# Shaping a nanobody against a cysteine hydrolase

The target is a cysteine hydrolase from Lentisphaerota, or possibly one domain of it: MKTALIVIDYINDIVHKDGKIPSCAEYVETNGIIKNLNCALENAREKGYLVIHVRVTFDKKYTAAGNVSPVFTKAREKNALEEGRWGTMFHEDVKVLQEEIIVSKHRISAFYNTDLEVYLRANRIERILIAGVSTNMAVELTVREAHDRDYFVEIIEDACASYNKEMHAFSIKVLSNIAKITDSGKI

The starting binder is a nanobody: QVQLVESGGGSVQAGGSLRLSCAASGSTSGIVSMGWYRQAPGKQRELVAAIVMGVFPYYADFVKGRFTISRDNAKNTVYLQMNSLKPEDTAVYYCKADKPVWGFGGKPDTYWGQGTQVTVSS

The predicted pose of the binder on its target:
Amino acid sequence: MKTALIVIDYINDIVHKDGKIPSCAEYVETNGIIKNLNCALENAREKGYLVIHVRVTFDKKYTAAGNVSPVFTKAREKNALEEGRWGTMFHEDVKVLQEEIIVSKHRISAFYNTDLEVYLRANRIERILIAGVSTNMAVELTVREAHDRDYFVEIIEDACASYNKEMHAFSIKVLSNIAKITDSGKI
Amino acid sequence: QVQLVESGGGSVQAGGSLRLSCAASGSTSGIVSMGWYRQAPGKQRELVAAIVMGVFPYYADFVKGRFTISRDNAKNTVYLQMNSLKPEDTAVYYCKADKPVWGFGGKPDTYWGQGTQVTVSS
């Protein structure tokens, strides 16, 4: 099957201790999550999989953030997720290659009004491997949307993180009904 | 605010049992997770068991079926039944409760008890 690896929101504002909304930073650091992500990336590259990095961003005026979302309201209040700033750069320890695709999103899902599906369909992708943060938000919604678009979906559990282990595990348990659960060593 | 009071700690011999209790009081409406973490001297605090959304029990791998978490919903109290205790279970056990905060990026407010000592001798 033609396969893509999708890496969601490994950006400094979310996964770095000095980020402006660092909800996953402690989990990522204490559990070696980026090491596992880099393992999955290396294995995907060796197999010739399409690698796509996704990040949530807003313009300086936060035009797309709107007024209804508690999460995006907080992001605007903290000046978080501003495109062109350190907070939306990928974490320095994530080994992103220059030729790899970068998709910007303005909502929780990687699919919602982004170029992601253009890249997937143009490359005839049938199977999606997903890593990212947070497990219970961006990963969860993206997995559900990929499922409903008839992709084969696998979640690289050890390359996902939430704000703690029990919330991560709860989300994985729910998602196991619609996606295969795998790890970075099996890619 | 939320106050957590642990009880039931103490000393037992290896193979013994203890039952920890944690009662939540104060502004307890909206608590989405309660559970137990532990910390041995010189080690990081680690998850032992939790009940998420009032219905999903989650256990750390080292528990291996020896501990059971339960909740009395009417009293906002969680219990940790610890059986087949081993010396390596010796630690301070902390009760934790998570309460969601509107607009806080999905990370809840976390409340901790003062901890209760569990000591397991060989």
């Amino acid at each position: 099957m033609k396969t893509a690896l999708i890496v969601i929101d490994y950006i400094n504002d979310i996964v770095h201790k000095d980020g402006k909304i660092p909800s996953c930073a402690e989990y990522v650091e204490t559990n070696g999550i980026i090491k596992n992500l880099n393992c999955a990336l290396e294995n995907a590259r060796e197999k010739g999989y399409l690698v796509i990095h996704v990040r949530v961003t807003f313009d300086k005026k936060y035009t797309a953030a709107g007024n209804v979302s508690p999460v995006f309201t907080k992001a605007r209040e903290k000046n978080a997720l501003e495109e062109g700033r350190w907070g939306t750069m990928f974490h320095e320890d994530v080994k992103v290659l220059q030729e790899e695709i970068i998709v910007s999103k303005h909502r929780i899902s990687a699919f919602y009004n982004t170029d992601l599906e253009v890249y997937l369909r143009a490359n005839r992708i049938e199977r999606i491997l997903i890593a990212g943060v947070s497990t219970n938000m961006a990963v969860e919604l993206t997995v559900r949307e990929a499922h409903d678009r008839d992709y084969f979906v696998e979640i690289i559990e050890d390359a996902c993180a939430s704000y703690n282990k029990e919330m991560h595990a709860f989300s994985i348990k729910v998602l196991s009904n619609i996606a295969k659960i795998t790890d970075s060593g099996k890619i | 605010q939320v106050q957590l009071v642990e009880s039931g700690g103490g000393s037992v011999q290896a193979g013994g049992s203890l039952r920890l209790s944690c009662a939540a009081s104060g502004s307890t409406s909206g608590i989405v997770s309660m559970g137990w973490y532990r910390q041995a001297p010189g080690k990081q605090r680690e998850l032992v068991a939790a009940i998420v959304m009032g219905v999903f029990p989650y256990y750390a791998d080292f528990v291996k079926g020896r501990f059971t978490i339960s909740r009395d919903n009417a009293k906002n109290t969680v219990y940790l039944q610890m059986n087949s205790l081993k010396p390596e279970d010796t630690a301070v056990y902390y009760c934790k409760a998570d309460k969601p905060v509107w607009g806080f990026g999905g990370k809840p407010d976390t409340y901790w008890g003062q901890g209760t000592q569990v000591t397991v001798s060989s």

Numbering runs sequentially along each chain, not by an antibody scheme. The site centers on a target helix bearing Glu166, which forms a salt bridge with binder Lys96 and a hydrogen bond with binder Tyr37. The nanobody's CDR2 loop covers this helix from Lys165 to Lys173, while CDR3 reaches target Tyr163 and Pro70.

All structures and effects on binding are computational predictions, not measurements. Each mutant is made from, and compared with, the best design so far, called the reference.

## 1. Glycine 106 to tryptophan

This mutant is predicted to be a stronger binder than the starting design. Gly106, in CDR3, only grazes target Tyr163, whereas tryptophan lies against target Ile21, Val71 and Lys74. Burying its large ring probably outweighs a lost contact between binder Tyr58 and target Lys165. The mutant becomes the reference.

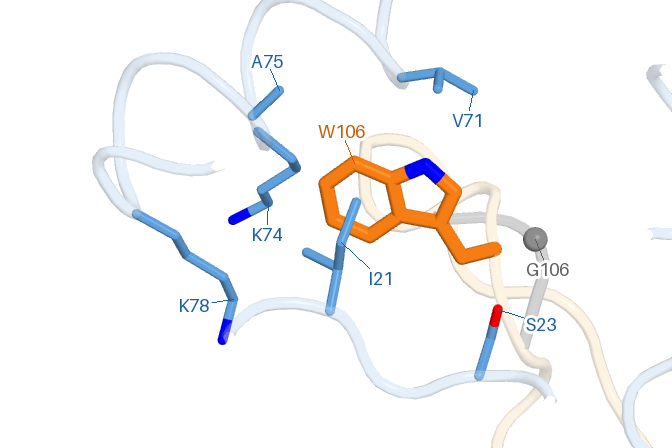
Glycine 106 to tryptophan near target Ile21, Val71 and Lys74, with the old residue gray, the new one orange and target residues blue. Only one of the repeated predictions is pictured each time, with dashes for its possible hydrogen bonds; the discussion ignores those that don't recur across predictions.

## 2. Methionine 53 to phenylalanine, phenylalanine 56 to tyrosine, lysine 107 to alanine

Given these mutations, the nanobody is predicted to bind better. In CDR2, Phe53 keeps methionine's contact with target Phe170 and adds Met167, while Tyr56 still covers target Ala169, Phe170 and Lys173. In CDR3, Ala107 settles against target Tyr163, which the lysine only brushes in the reference.

Binder Trp106 also gains contacts with target Ile14 and Leu81 and a hydrogen bond to the Val71 backbone. Closer packing may explain the gain, though no single mutation can be credited. All three are carried forward.

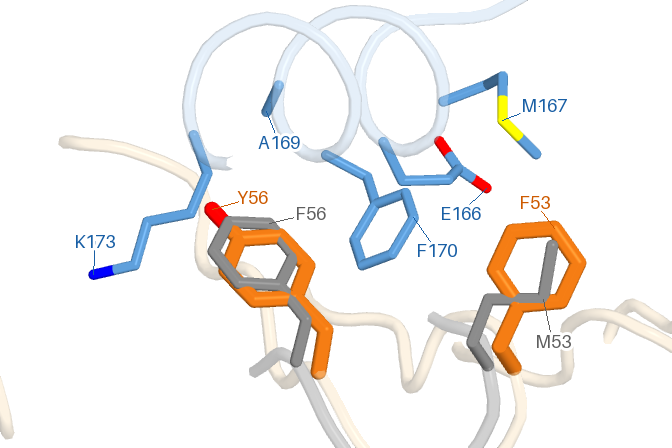
Phenylalanine 56 to tyrosine and methionine 53 to phenylalanine, near target Met167, Phe170 and Lys173.

## 3. Tyrosine 56 to glutamine, tryptophan 106 to methionine, proline 108 to isoleucine

Together these mutations seem to diminish predicted affinity sharply. In the reference, Tyr56 covers the target helix, Trp106 nestles among nonpolar target residues, and Pro108 meets target Tyr163. The mutant cannot be placed reliably, so its contacts are unknown. Exchanging rings for more flexible side chains may loosen both binder loops. The reference stands.

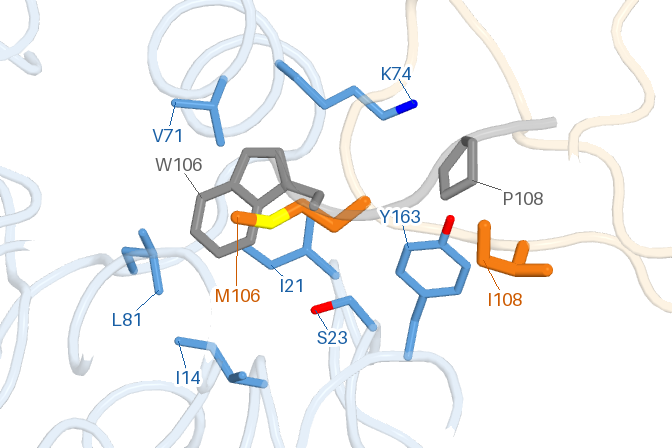
Tryptophan 106 to methionine and proline 108 to isoleucine, near target Ile21, Val71 and Tyr163.

## 4. Methionine 34 to glutamate, tyrosine 56 to phenylalanine

This mutant is modelled as a far weaker binder and is set aside. Residue 34, in CDR1, makes no lasting target contact in either form, and Phe56 keeps the tyrosine's partners, yet binder Trp106 loses target Ile14 and Leu81. Position 34 normally faces a nanobody's core, where a charge could disturb the fold, but the two mutations are not tested separately.

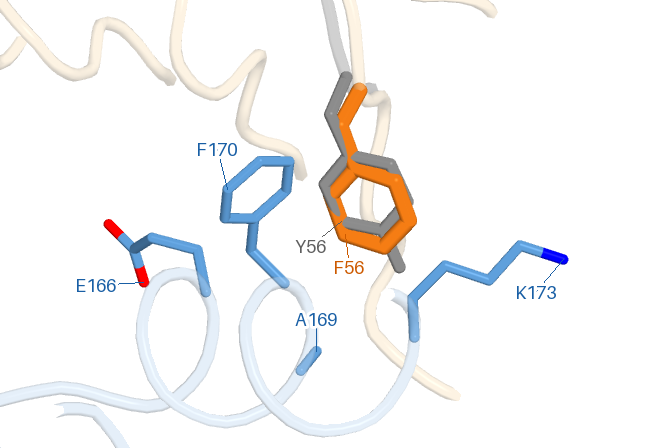
Tyrosine 56 to phenylalanine beside target Ala169, Phe170 and Lys173.

## 5. Tyrosine 58 to phenylalanine, tryptophan 106 to glycine

With this pair, the nanobody is expected to bind much worse, so neither is kept. No dependable bound structure emerges. Tyr58, which lies across target Lys165, Glu166 and Ala169, gives up only a hydroxyl, whereas position 106 loses its whole side chain. Mutant 1 makes the missing tryptophan the leading suspect, although the hydroxyl may matter too.

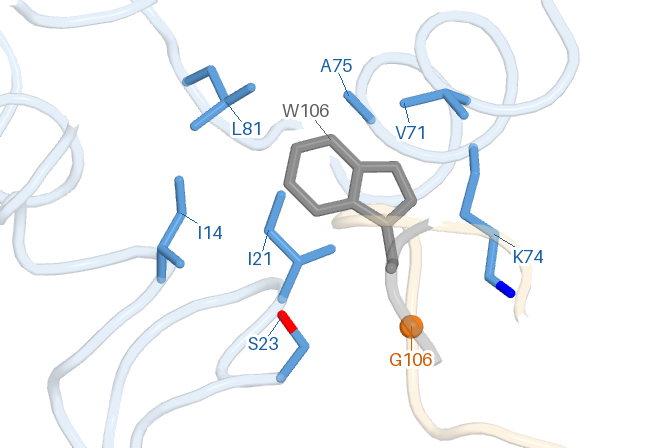
Tryptophan 106 to glycine, overlaid on the reference pose near target Ile14, Ile21, Val71 and Leu81.

## 6. Tyrosine 58 to phenylalanine, lysine 96 to serine, proline 108 to leucine

These changes appear to lower computed affinity greatly, and the reference stays. The mutant's position on the target is uncertain. Serine cannot reproduce the salt bridge from Lys96 to target Glu166, a plausible cause, but the changes facing the target helix at position 58 and target Tyr163 at position 108 may contribute.

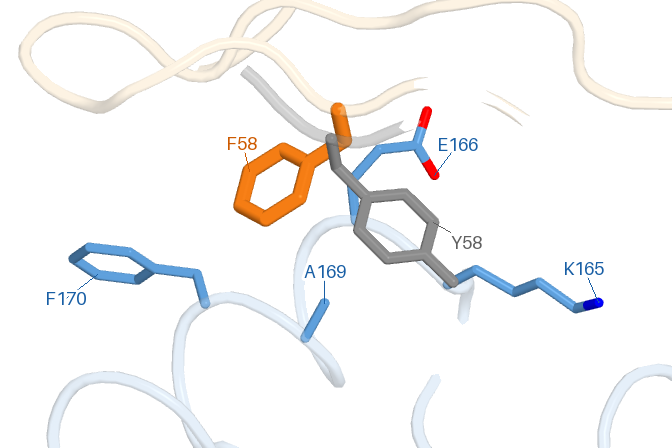
Tyrosine 58 to phenylalanine beside target Lys165, Glu166 and Ala169.

## 7. Glycine 30 to asparagine, aspartate 98 to glutamate

This variant is predicted to be a stronger binder than the reference. Residue 30, in CDR1, has no consistent target contact before or after. In CDR3, Glu98 hydrogen-bonds to target Asn164 and sits near the like-charged Glu166, just as the aspartate does. The contacts therefore do not explain the gain. Both mutations enter the new reference.

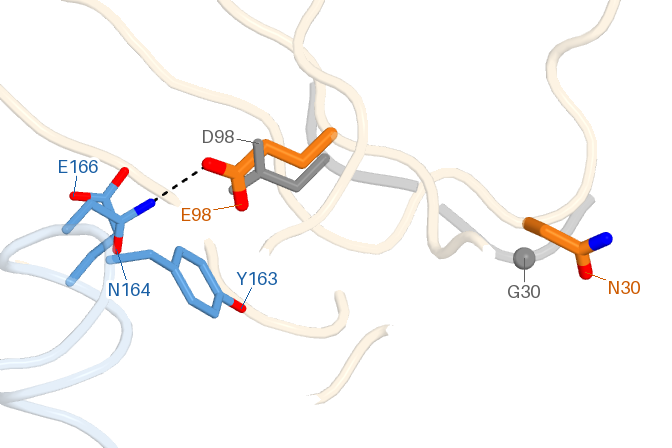
Aspartate 98 to glutamate and glycine 30 to asparagine, with target Tyr163, Asn164 and Glu166.

## 8. Phenylalanine 53 to leucine, tryptophan 106 to valine

Given these mutations, the nanobody is expected to bind far worse, and they are dropped. In the reference, Phe53 rests on target Met167 and Phe170, and Trp106 reaches target Ile14 and Leu81. The mutant has no trustworthy placement. Both replacements are hydrophobic, which suggests that size or aromatic shape also matters at one or both positions.

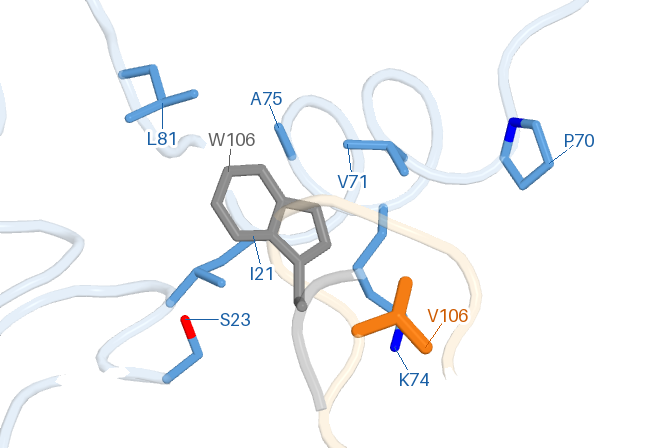
Tryptophan 106 to valine, overlaid on the reference pose near target Ile21, Val71 and Leu81.

## 9. Tryptophan 106 to phenylalanine

This mutation alone seems to diminish predicted affinity greatly. Phenylalanine retains target Ile21, Val71 and Lys74 but no longer reaches Ile14 or Leu81. The hydrogen bond to the target Val71 backbone disappears, as does one from the residue's own backbone to target Ser23, and binder Ala107 leaves target Tyr163. An aromatic ring is apparently not enough: tryptophan's greater reach and its ring NH probably both count. Trp106 stays.

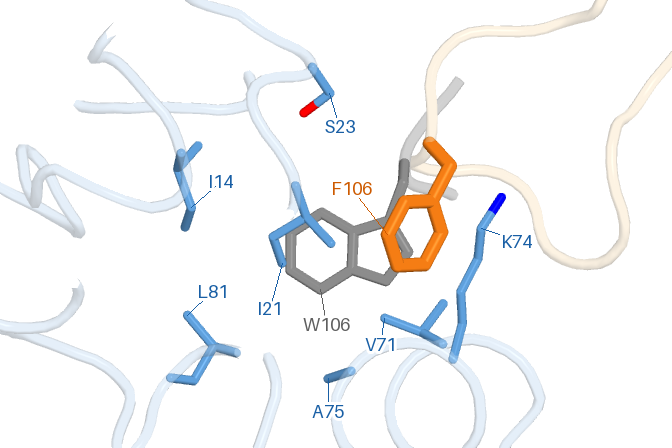
Tryptophan 106 to phenylalanine among target Ile14, Ile21, Ser23, Val71 and Leu81.

## 10. Tyrosine 56 to tryptophan

This mutant is predicted to be about as effective a binder as the reference. Tryptophan covers the same target residues, Ala169, Phe170 and Lys173. Elsewhere, binder Gln44 gains a contact with target Thr30, and binder Tyr58 loses target Lys165. The position seems to have room for a larger ring without profiting from it, and Tyr56 is retained.

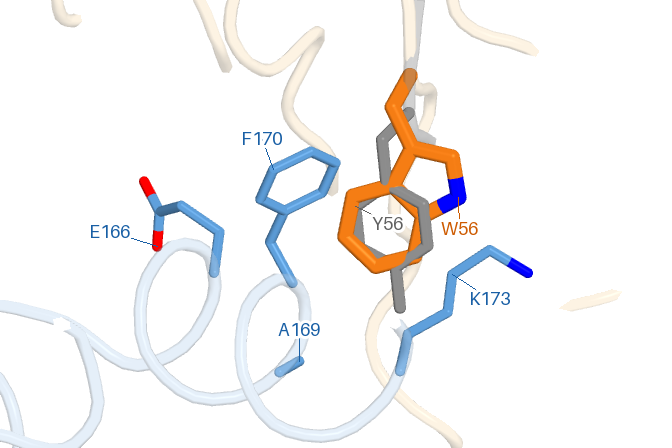
Tyrosine 56 to tryptophan beside target Ala169, Phe170 and Lys173.

## 11. Alanine 50 to histidine, tyrosine 58 to asparagine, proline 108 to tyrosine

With these changes, the nanobody is expected to bind much worse. Ala50 and Tyr58 both touch target Glu166 in the reference, and Pro108 meets target Tyr163. Histidine may crowd the glutamate, asparagine offers less packing surface, and tyrosine may reshape CDR3, but the modelled complex is too uncertain to distinguish these possibilities. None is kept.

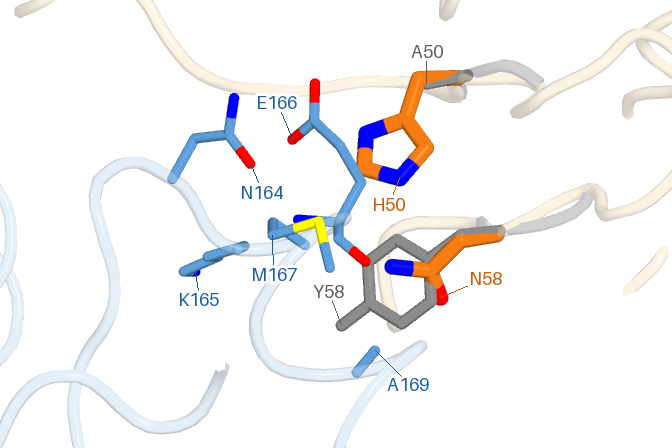
Tyrosine 58 to asparagine and alanine 50 to histidine, overlaid on the reference pose near target Lys165, Glu166 and Ala169.

## 12. Tyrosine 58 to lysine, glycine 105 to proline

The pair appears to cut computed affinity steeply and is discarded. No clear binding geometry results. Lysine would replace a ring with a positive charge beside target Lys165. Gly105 skims target Val71, Ser134, Asn136 and Met137, and proline there could restrict the backbone that positions neighboring Trp106.

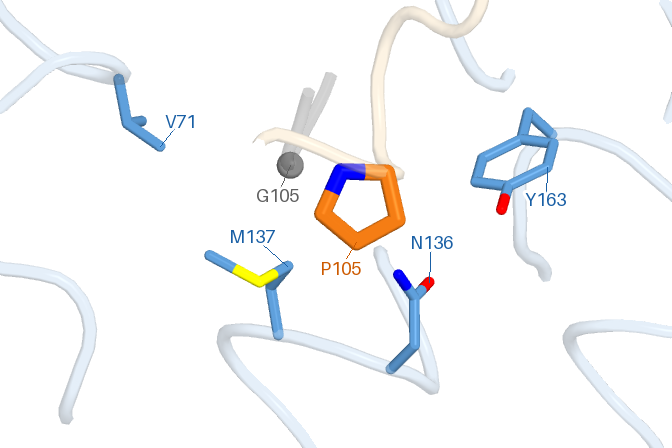
Glycine 105 to proline, overlaid on the reference pose near target Val71, Asn136 and Met137.

## 13. Phenylalanine 53 to methionine, tyrosine 56 to phenylalanine, alanine 107 to proline

This mutant is modelled as a much weaker binder. Met53 keeps target Phe170 but loses Met167, while Phe56 preserves the tyrosine's contacts. Pro107 touches target Ser23 as well as Tyr163, yet binder Trp106 loses target Ile14 and its hydrogen bonds with Ser23 and Val71. Proline may displace the tryptophan, although the two reversions could share responsibility. The reference is unchanged.

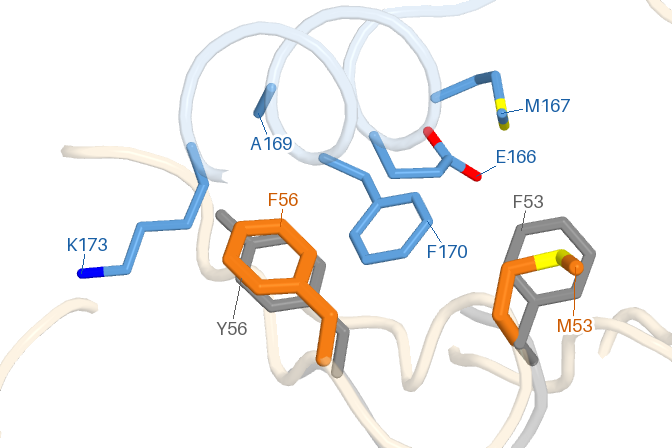
Tyrosine 56 to phenylalanine and phenylalanine 53 to methionine, near target Met167, Phe170 and Lys173.

## 14. Serine 33 to lysine, glutamate 98 to phenylalanine

Given this pair, the nanobody is expected to bind far worse. Ser33, in CDR1, lightly touches target Glu166, and Glu98 lies near it, so on charge alone both changes look attractive. However, lysine may not fit, and phenylalanine cannot supply a side-chain hydrogen bond to target Asn164. Without a reliable model of the complex, the cause remains open. Neither mutation is kept.

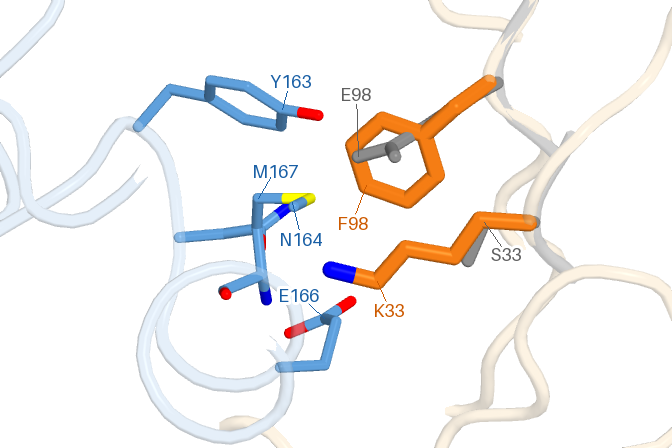
Glutamate 98 to phenylalanine and serine 33 to lysine, overlaid on the reference pose near target Asn164 and Glu166.

## 15. Lysine 96 to arginine, glycine 103 to arginine

These mutations seem to reduce predicted affinity severely, so the reference stands. How the mutant would dock is unclear. Arginine preserves the charge that pairs Lys96 with target Glu166, but its broader tip may fit poorly. Gly103 passes close to target Pro70, Val71 and Lys74, where arginine could cause crowding or repulsion.

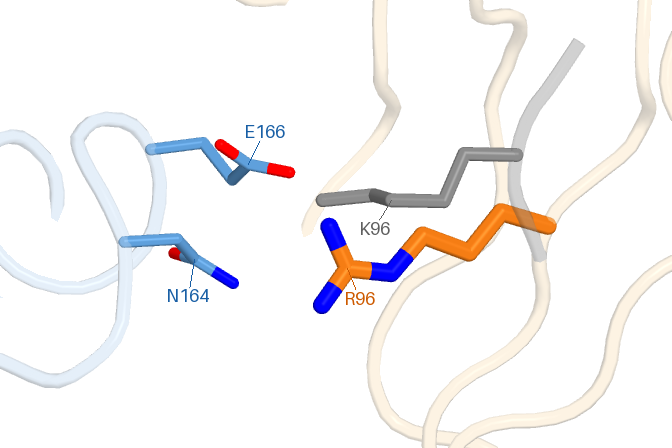
Lysine 96 to arginine beside target Asn164 and Glu166.

## 16. Tyrosine 58 to leucine, alanine 107 to serine

This variant is predicted to be a far weaker binder and is not carried forward. Its contacts cannot be assigned with confidence. Leucine lacks the flat ring that spans target Lys165, Glu166 and Ala169, and serine adds a polar group where alanine meets target Tyr163. Either could spoil the packing.

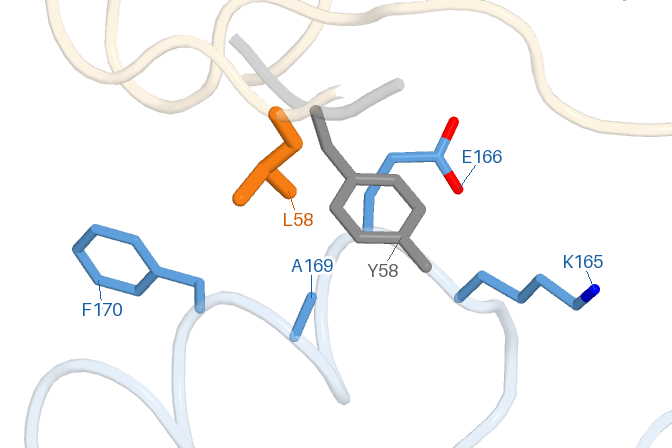
Tyrosine 58 to leucine beside target Lys165, Glu166 and Ala169.

## 17. Serine 33 to glycine

With this single mutation, the nanobody is expected to bind much worse. The mutant finds no well-defined position on the target, and serine's marginal contact with target Glu166 does not account for so large an effect. Glycine may make the local backbone too flexible to support the binding surface. Ser33 stays.

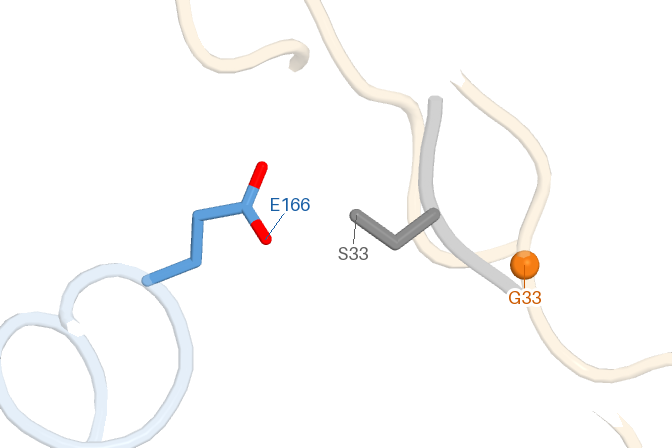
Serine 33 to glycine near target Glu166.

## The final design and what the target wants

The best design is mutant 7, predicted to bind far better than the start. It carries Asn30, Phe53, Tyr56, Glu98, Trp106 and Ala107: QVQLVESGGGSVQAGGSLRLSCAASGSTSNIVSMGWYRQAPGKQRELVAAIVFGVYPYYADFVKGRFTISRDNAKNTVYLQMNSLKPEDTAVYYCKAEKPVWGFGWAPDTYWGQGTQVTVSS

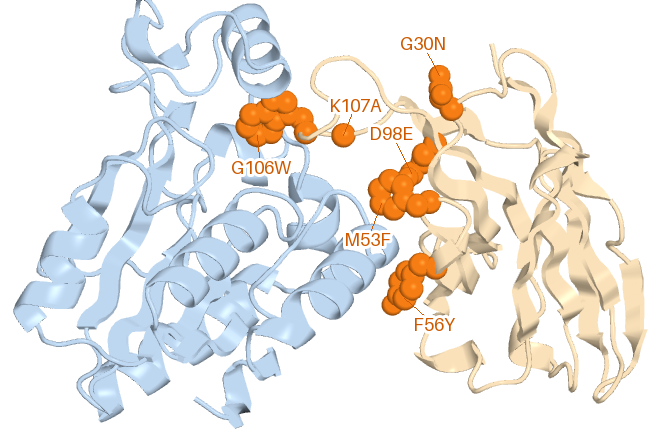
The final complex, with the target pale blue, the binder pale orange and side chains that differ from the start as orange spheres.

The predictions most clearly favor tryptophan at binder position 106. It lies among target Ile14, Ile21, Val71, Lys74 and Leu81 and hydrogen-bonds to the Val71 backbone. Single mutations show it outperforming both glycine and phenylalanine.

Along the target helix, the predictions favor an aromatic CDR2: phenylalanine at 53 against target Met167 and Phe170, tyrosine or tryptophan at 56, and tyrosine at 58. The evidence for positions 53 and 58 comes only from combined mutations.

Around target Glu166, the favored binder keeps Lys96 for the salt bridge, Tyr37 for the hydrogen bond, Leu47 and Val52 for packing, and the small Ala50 and Ser33. Nearby, binder Glu98 provides a polar partner for target Asn164, and the compact Ala107 and Pro108 cover target Tyr163.

The predictions argue against shrinking Trp106 or placing glycine at 33. More tentatively, because these mutations come in groups, they disfavor a charge at binder position 34, bulky residues around target Glu166, and proline on either side of Trp106.